The target is a MarR family DNA-binding transcriptional regulator: MTDTSKPDTSKPDDKPDDSKPLPPDDLAPRLYEVFAVLGPLYRRVSRKVELNEPIEGLSIGVRAVLDLLRAQGPLTVPQMGRAQALSRQFVQRMVNEAAAHGLVEAVANPAHQRSSLIRLTDDGRTAIDAVITRESALLKRVGGDLTDADVERCVRVLTRMLEVFEDVDVN

The starting design is a 76-residue minibinder: MTREEQLFWKAFLLYLIAASAAARGDRRRFERYFRRFRKTLRAFFEETGGRPGEDIDFVLLARIELSRARYAFARQ

The site is largely helical. Binder helix 1 lies against target Leu38, Leu158, Leu162 and Phe165, helix 2 reaches target Leu86 and Glu166, and helix 3 runs past target Tyr42, Ile60 and Asp67. All structures and binding effects here are computed, not measured.

## Candidate 1: position 71

Mutating binder Tyr71 to Arg leaves predicted stability essentially unchanged. This helix 3 residue trades its hydrogen bond and packing with target Gln72 for contact with neighboring Ala71. Tyrosine stays.

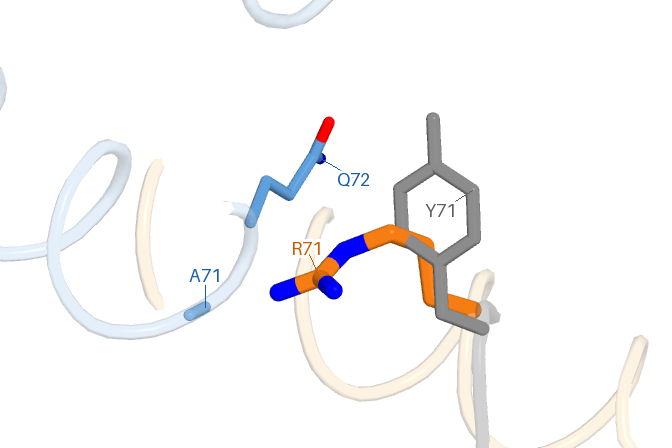
Tyr71 to Arg, with the old side chain gray, the new one orange, and target Ala71 and Gln72 blue. Each close-up shows one of several predicted models, with close polar atoms joined by dashes; the text goes by what most predictions agree on, which may be fewer bonds.

## Candidate 2: position 57

Asp57 to Asn, in binder helix 3, is predicted to be neutral and is not kept. Both side chains rest against target Ile60, a contact that needs no charge.

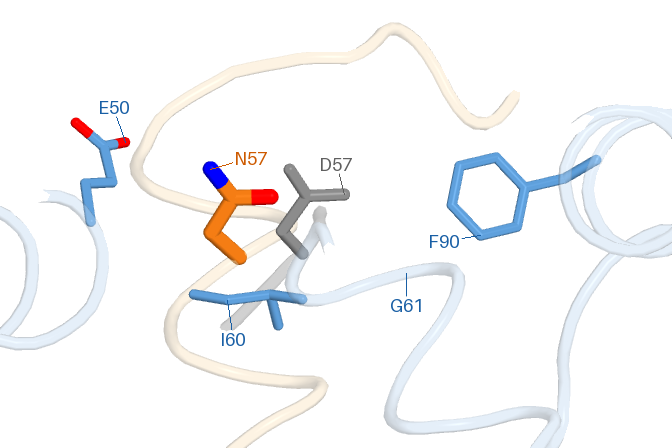
Asp57 to Asn, with target Glu50, Ile60, Gly61 and Phe90.

## Candidate 3: position 63

Changing binder Arg63 to Asn is predicted to stabilize the complex. Arginine hydrogen-bonds from helix 3 to the backbone of target Ala83, whereas the shorter amide bonds to both backbone and side chain of target Gln84, apparently a closer fit. Binder Arg38 takes over the Ala83 bond. This candidate becomes the working design.

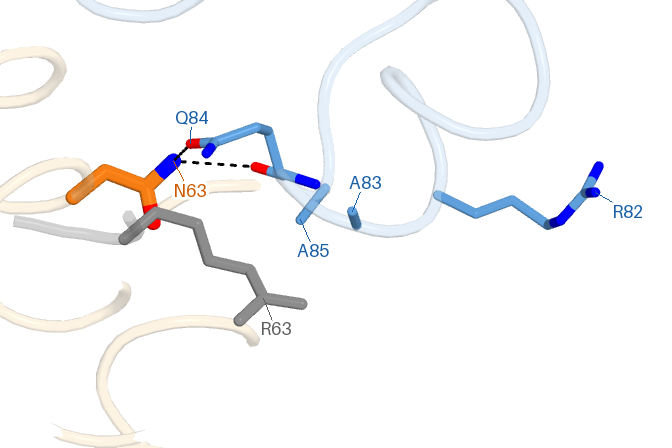
Arg63 to Asn, with target Arg82, Ala83, Gln84 and Ala85.

## Candidate 4: position 46

Glu46 to Arg, in binder helix 2, stabilizes the modelled complex and is carried forward. Neither residue holds a consistent target contact here, so direct contacts do not explain the gain. Reversing the charge may suit the target's acidic C-terminal region, where binder Arg3 and Lys10 rearrange their hydrogen bonds.

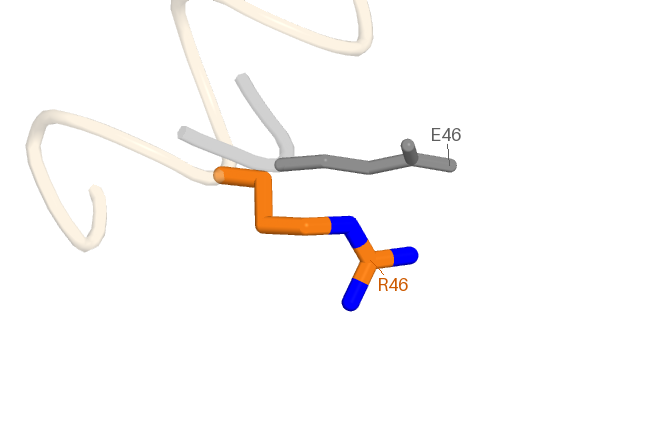
Glu46 to Arg, with no target residue near enough to draw.

## Candidate 5: position 55

Mutating binder Asp55 to Lys is predicted to stabilize the complex greatly. The helix 3 aspartate hydrogen-bonds to target Tyr42, which lysine only grazes. However, adjacent binder Glu54 gains a salt bridge with target Arg43, so the benefit may come from local rearrangement. Lys55 joins the working design.

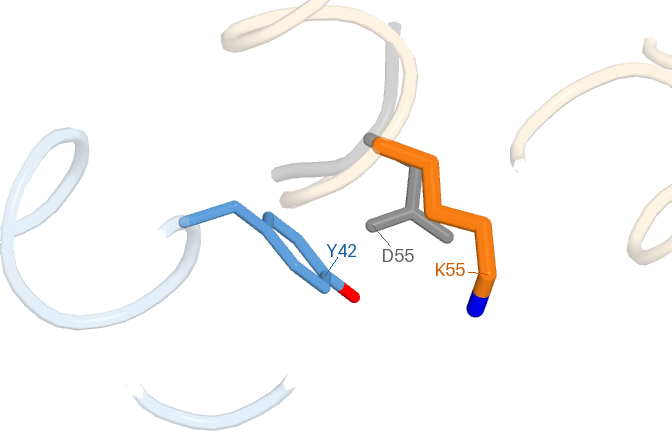
Asp55 to Lys, beside target Tyr42.

## Candidate 6: position 41

With Leu41 to Arg in binder helix 2, the prediction is a destabilized complex. Leucine lightly contacts target Gln84 and Ala85. Arginine hydrogen-bonds to the Gln84 backbone, but binder Arg38 loses its hold on target Ala83 and Gln84, suggesting that the two arginines compete. Leucine is retained.

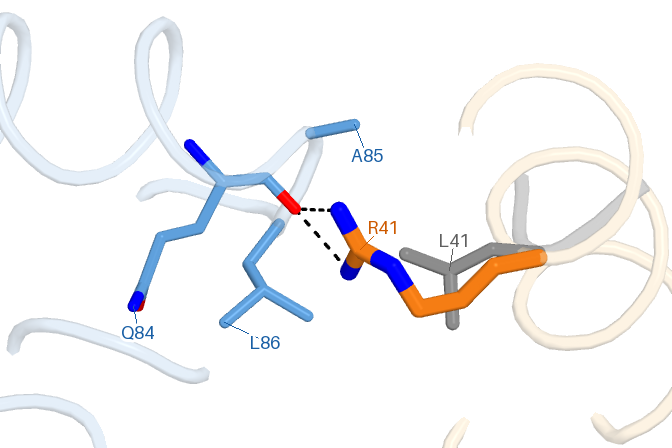
Leu41 to Arg, with target Gln84, Ala85 and Leu86.

## Candidate 7: position 16

Shortening binder Leu16 to Ala is predicted to stabilize the complex, and the mutation is kept. Most packing against target Leu158 disappears, while binder Trp9 gains contact with target Tyr42 and binder Glu54 engages target Ser46 and Arg47. A smaller side chain on helix 1 may let the binder settle differently.

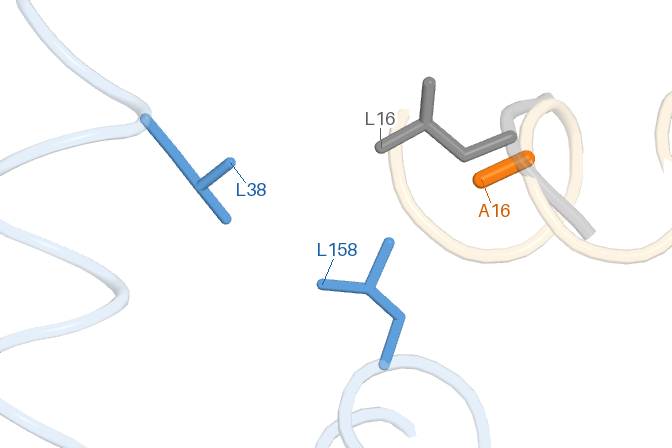
Leu16 to Ala, with target Leu38 and Leu158.

## Candidate 8: position 71

Binder Tyr71 to Phe makes no appreciable difference to predicted stability. Both rings lie against target Ala71 and Gln72, so the hydrogen bond that tyrosine now makes to the Ala71 backbone seems dispensable. The working design is unchanged.

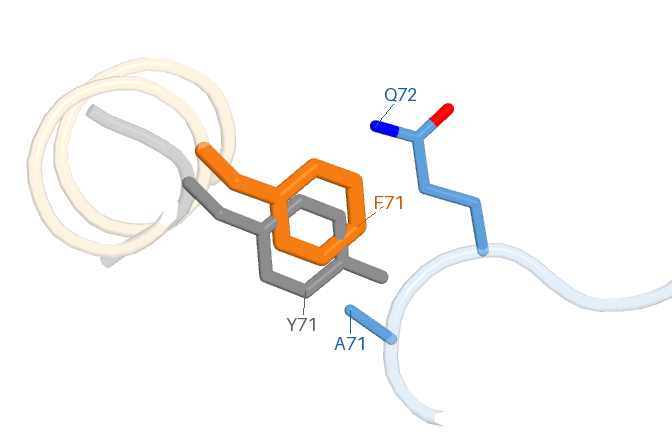
Tyr71 to Phe, beside target Ala71 and Gln72.

## Candidate 9: position 10

Lys10 to Val, in binder helix 1, is predicted to destabilize the complex and is set aside. Lysine hydrogen-bonds to the backbone of target Phe165 and Val168. Valine touches both residues, but its side chain cannot donate those bonds, a likely source of the penalty.

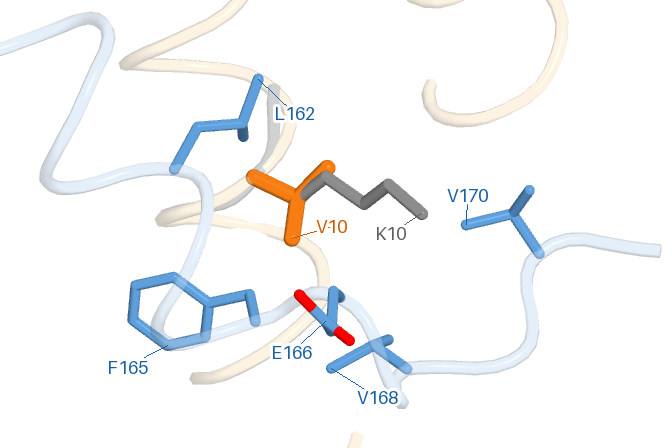
Lys10 to Val, with target Phe165, Val168 and Val170.

## Candidate 10: position 58

Changing binder Phe58 to Lys strongly destabilizes the modelled complex. The helix 3 ring sits against target Tyr42 and Val45; lysine keeps Tyr42 but exchanges Val45 for Ser46. A charged, flexible chain probably covers this nonpolar patch poorly, and binder Trp9 also loses target Tyr42. Phenylalanine stays.

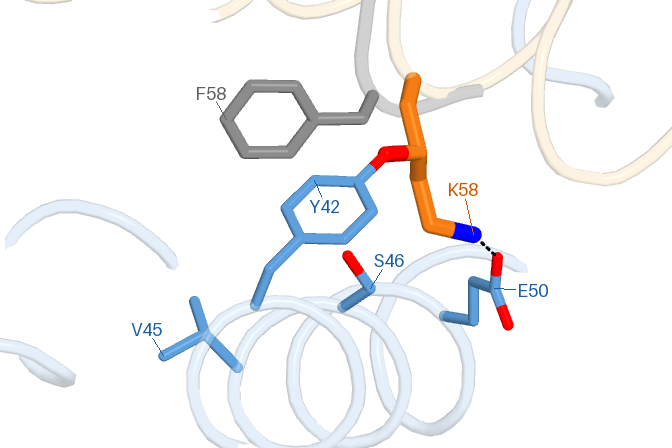
Phe58 to Lys, with target Tyr42, Val45, Ser46 and Glu50.

## Candidate 11: position 61

Trimming binder Leu61 to Ala is expected to destabilize the complex. From helix 3, leucine spans target Val49 and Ile60, while alanine reaches only Ile60, presumably leaving hydrophobic space unfilled. The mutation is dropped.

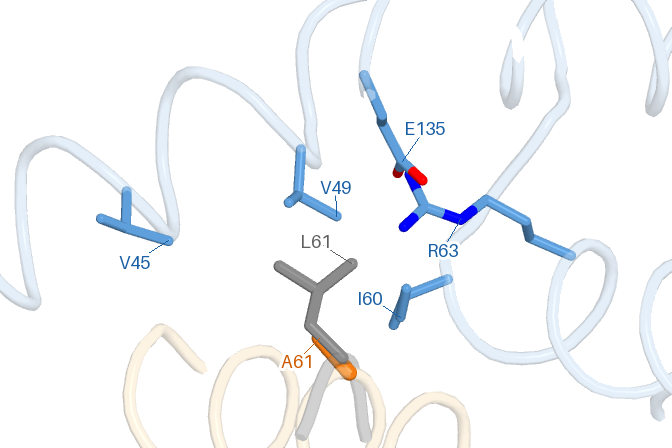
Leu61 to Ala, with target Val45, Val49 and Ile60.

## Candidate 12: position 57

On the updated working design, Asp57 to Asn again has no clear predicted effect. It removes a negative charge near target Glu50 and preserves packing against target Ile60, so that repulsion appears minor. Aspartate remains.

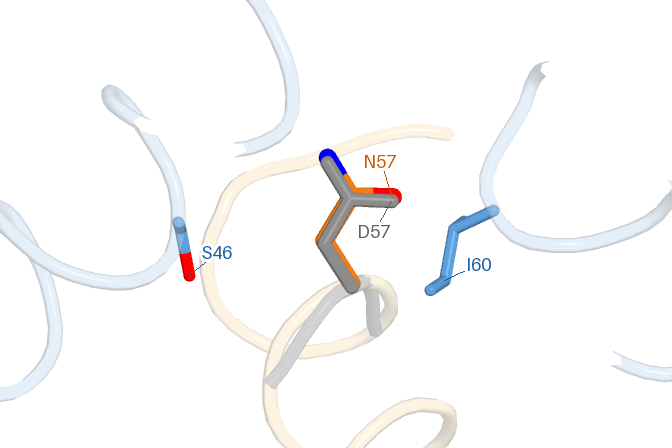
Asp57 to Asn, with target Ser46 and Ile60.

## Candidate 13: position 36

For Arg36 to Glu, in binder helix 2, destabilization is predicted. Arginine forms a salt bridge with target Glu166, whereas glutamate finds no lasting partner and may be repelled by that acid. Arginine is kept.

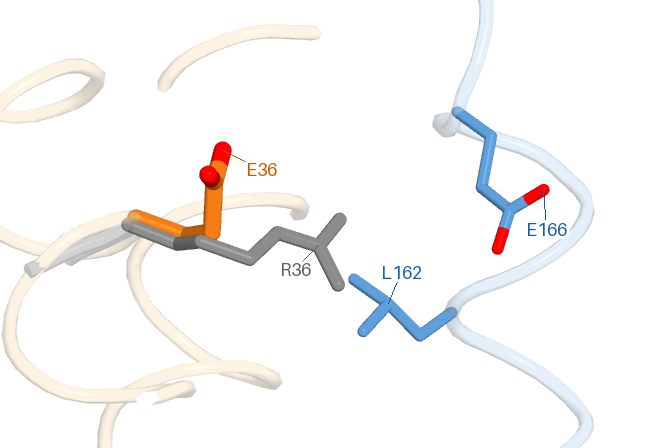
Arg36 to Glu, with target Leu162 and Glu166.

## Candidate 14: position 55

Mutating binder Lys55 to Ile is predicted to destabilize the complex severely. Both residues contact target Tyr42, and isoleucine even removes a positive charge near target Arg43. Yet binder Glu54 loses target Ser46 and Arg47, and binder Phe58 loses target Val45. As with aspartate, the effect may run through neighboring residues. Lysine stays.

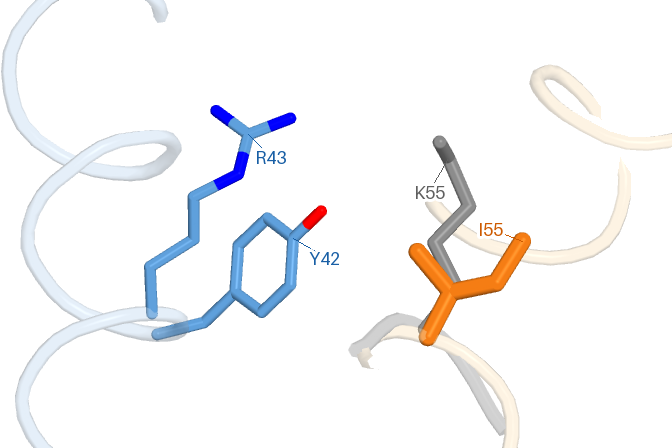
Lys55 to Ile, beside target Tyr42 and Arg43.

## Candidate 15: position 68

Binder Arg68 to Pro brings a large predicted destabilization and is rejected. Arginine forms salt bridges with target Asp67 and Glu135 and leans on target Ile132. Proline keeps none of these contacts and, lacking a backbone NH, may also distort helix 3.

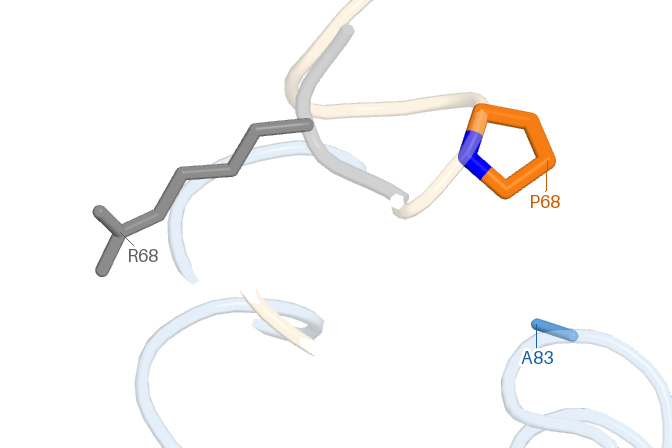
Arg68 to Pro, with the old binder overlaid on the new pose and target Ala83 drawn.

## Candidate 16: position 10

Changing binder Lys10 to His is predicted to destabilize the complex. Like valine, histidine touches target Phe165 and Val168 without bonding to their backbone. Polarity alone thus seems insufficient without lysine's reach or charge, and lysine is retained.

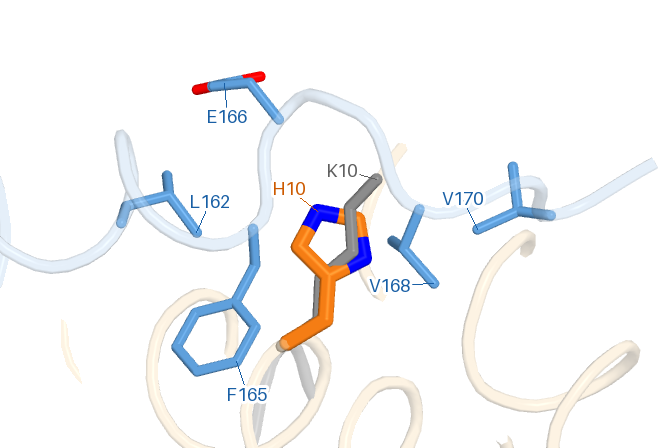
Lys10 to His, with target Phe165, Val168 and Val170.

## The resulting design

The best design overall has this sequence: MTREEQLFWKAFLLYAIAASAAARGDRRRFERYFRRFRKTLRAFFRETGGRPGEKIDFVLLANIELSRARYAFARQ

It combines Leu16 to Ala, Glu46 to Arg, Asp55 to Lys and Arg63 to Asn, and is predicted to form a far more stable complex than the starting design. In its confidently modelled interface, binder Arg46 hydrogen-bonds to the backbone of target Val170.

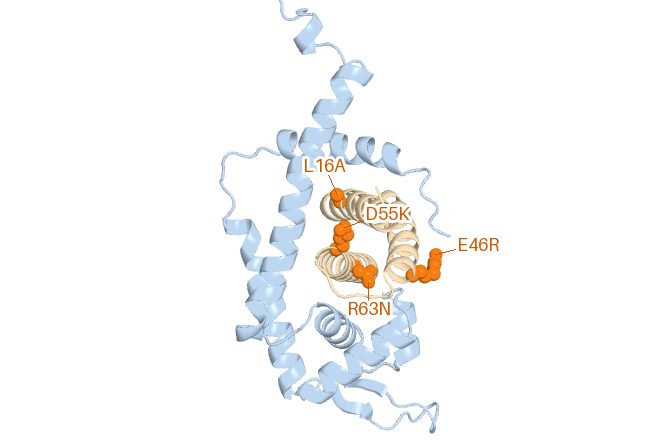
The final complex, with the target pale blue, the binder pale orange and the mutated side chains as orange spheres.

The predictions favor a binder with substantial hydrophobic side chains on helix 3: Phe58 against target Tyr42 and Val45, and Leu61 against target Val49 and Ile60. On helix 1, Trp9 and Leu13 cover the patch around target Phe165, though neither is varied, and position 16 does better with a small residue.

Around this core, they favor binder Lys10 for the target's C-terminal backbone, Asn63 for target Gln84, and Arg36 and Arg68 opposite target acids. Binder Lys55 and Arg46 are also preferred, for less certain reasons, while positions 57 and 71 tolerate the mutations tried. The binder changes to avoid, by these predictions, are lysine at 58, alanine at 61, arginine at 41, an acid at 36, aspartate or isoleucine at 55, shorter side chains at 10, and proline at 68.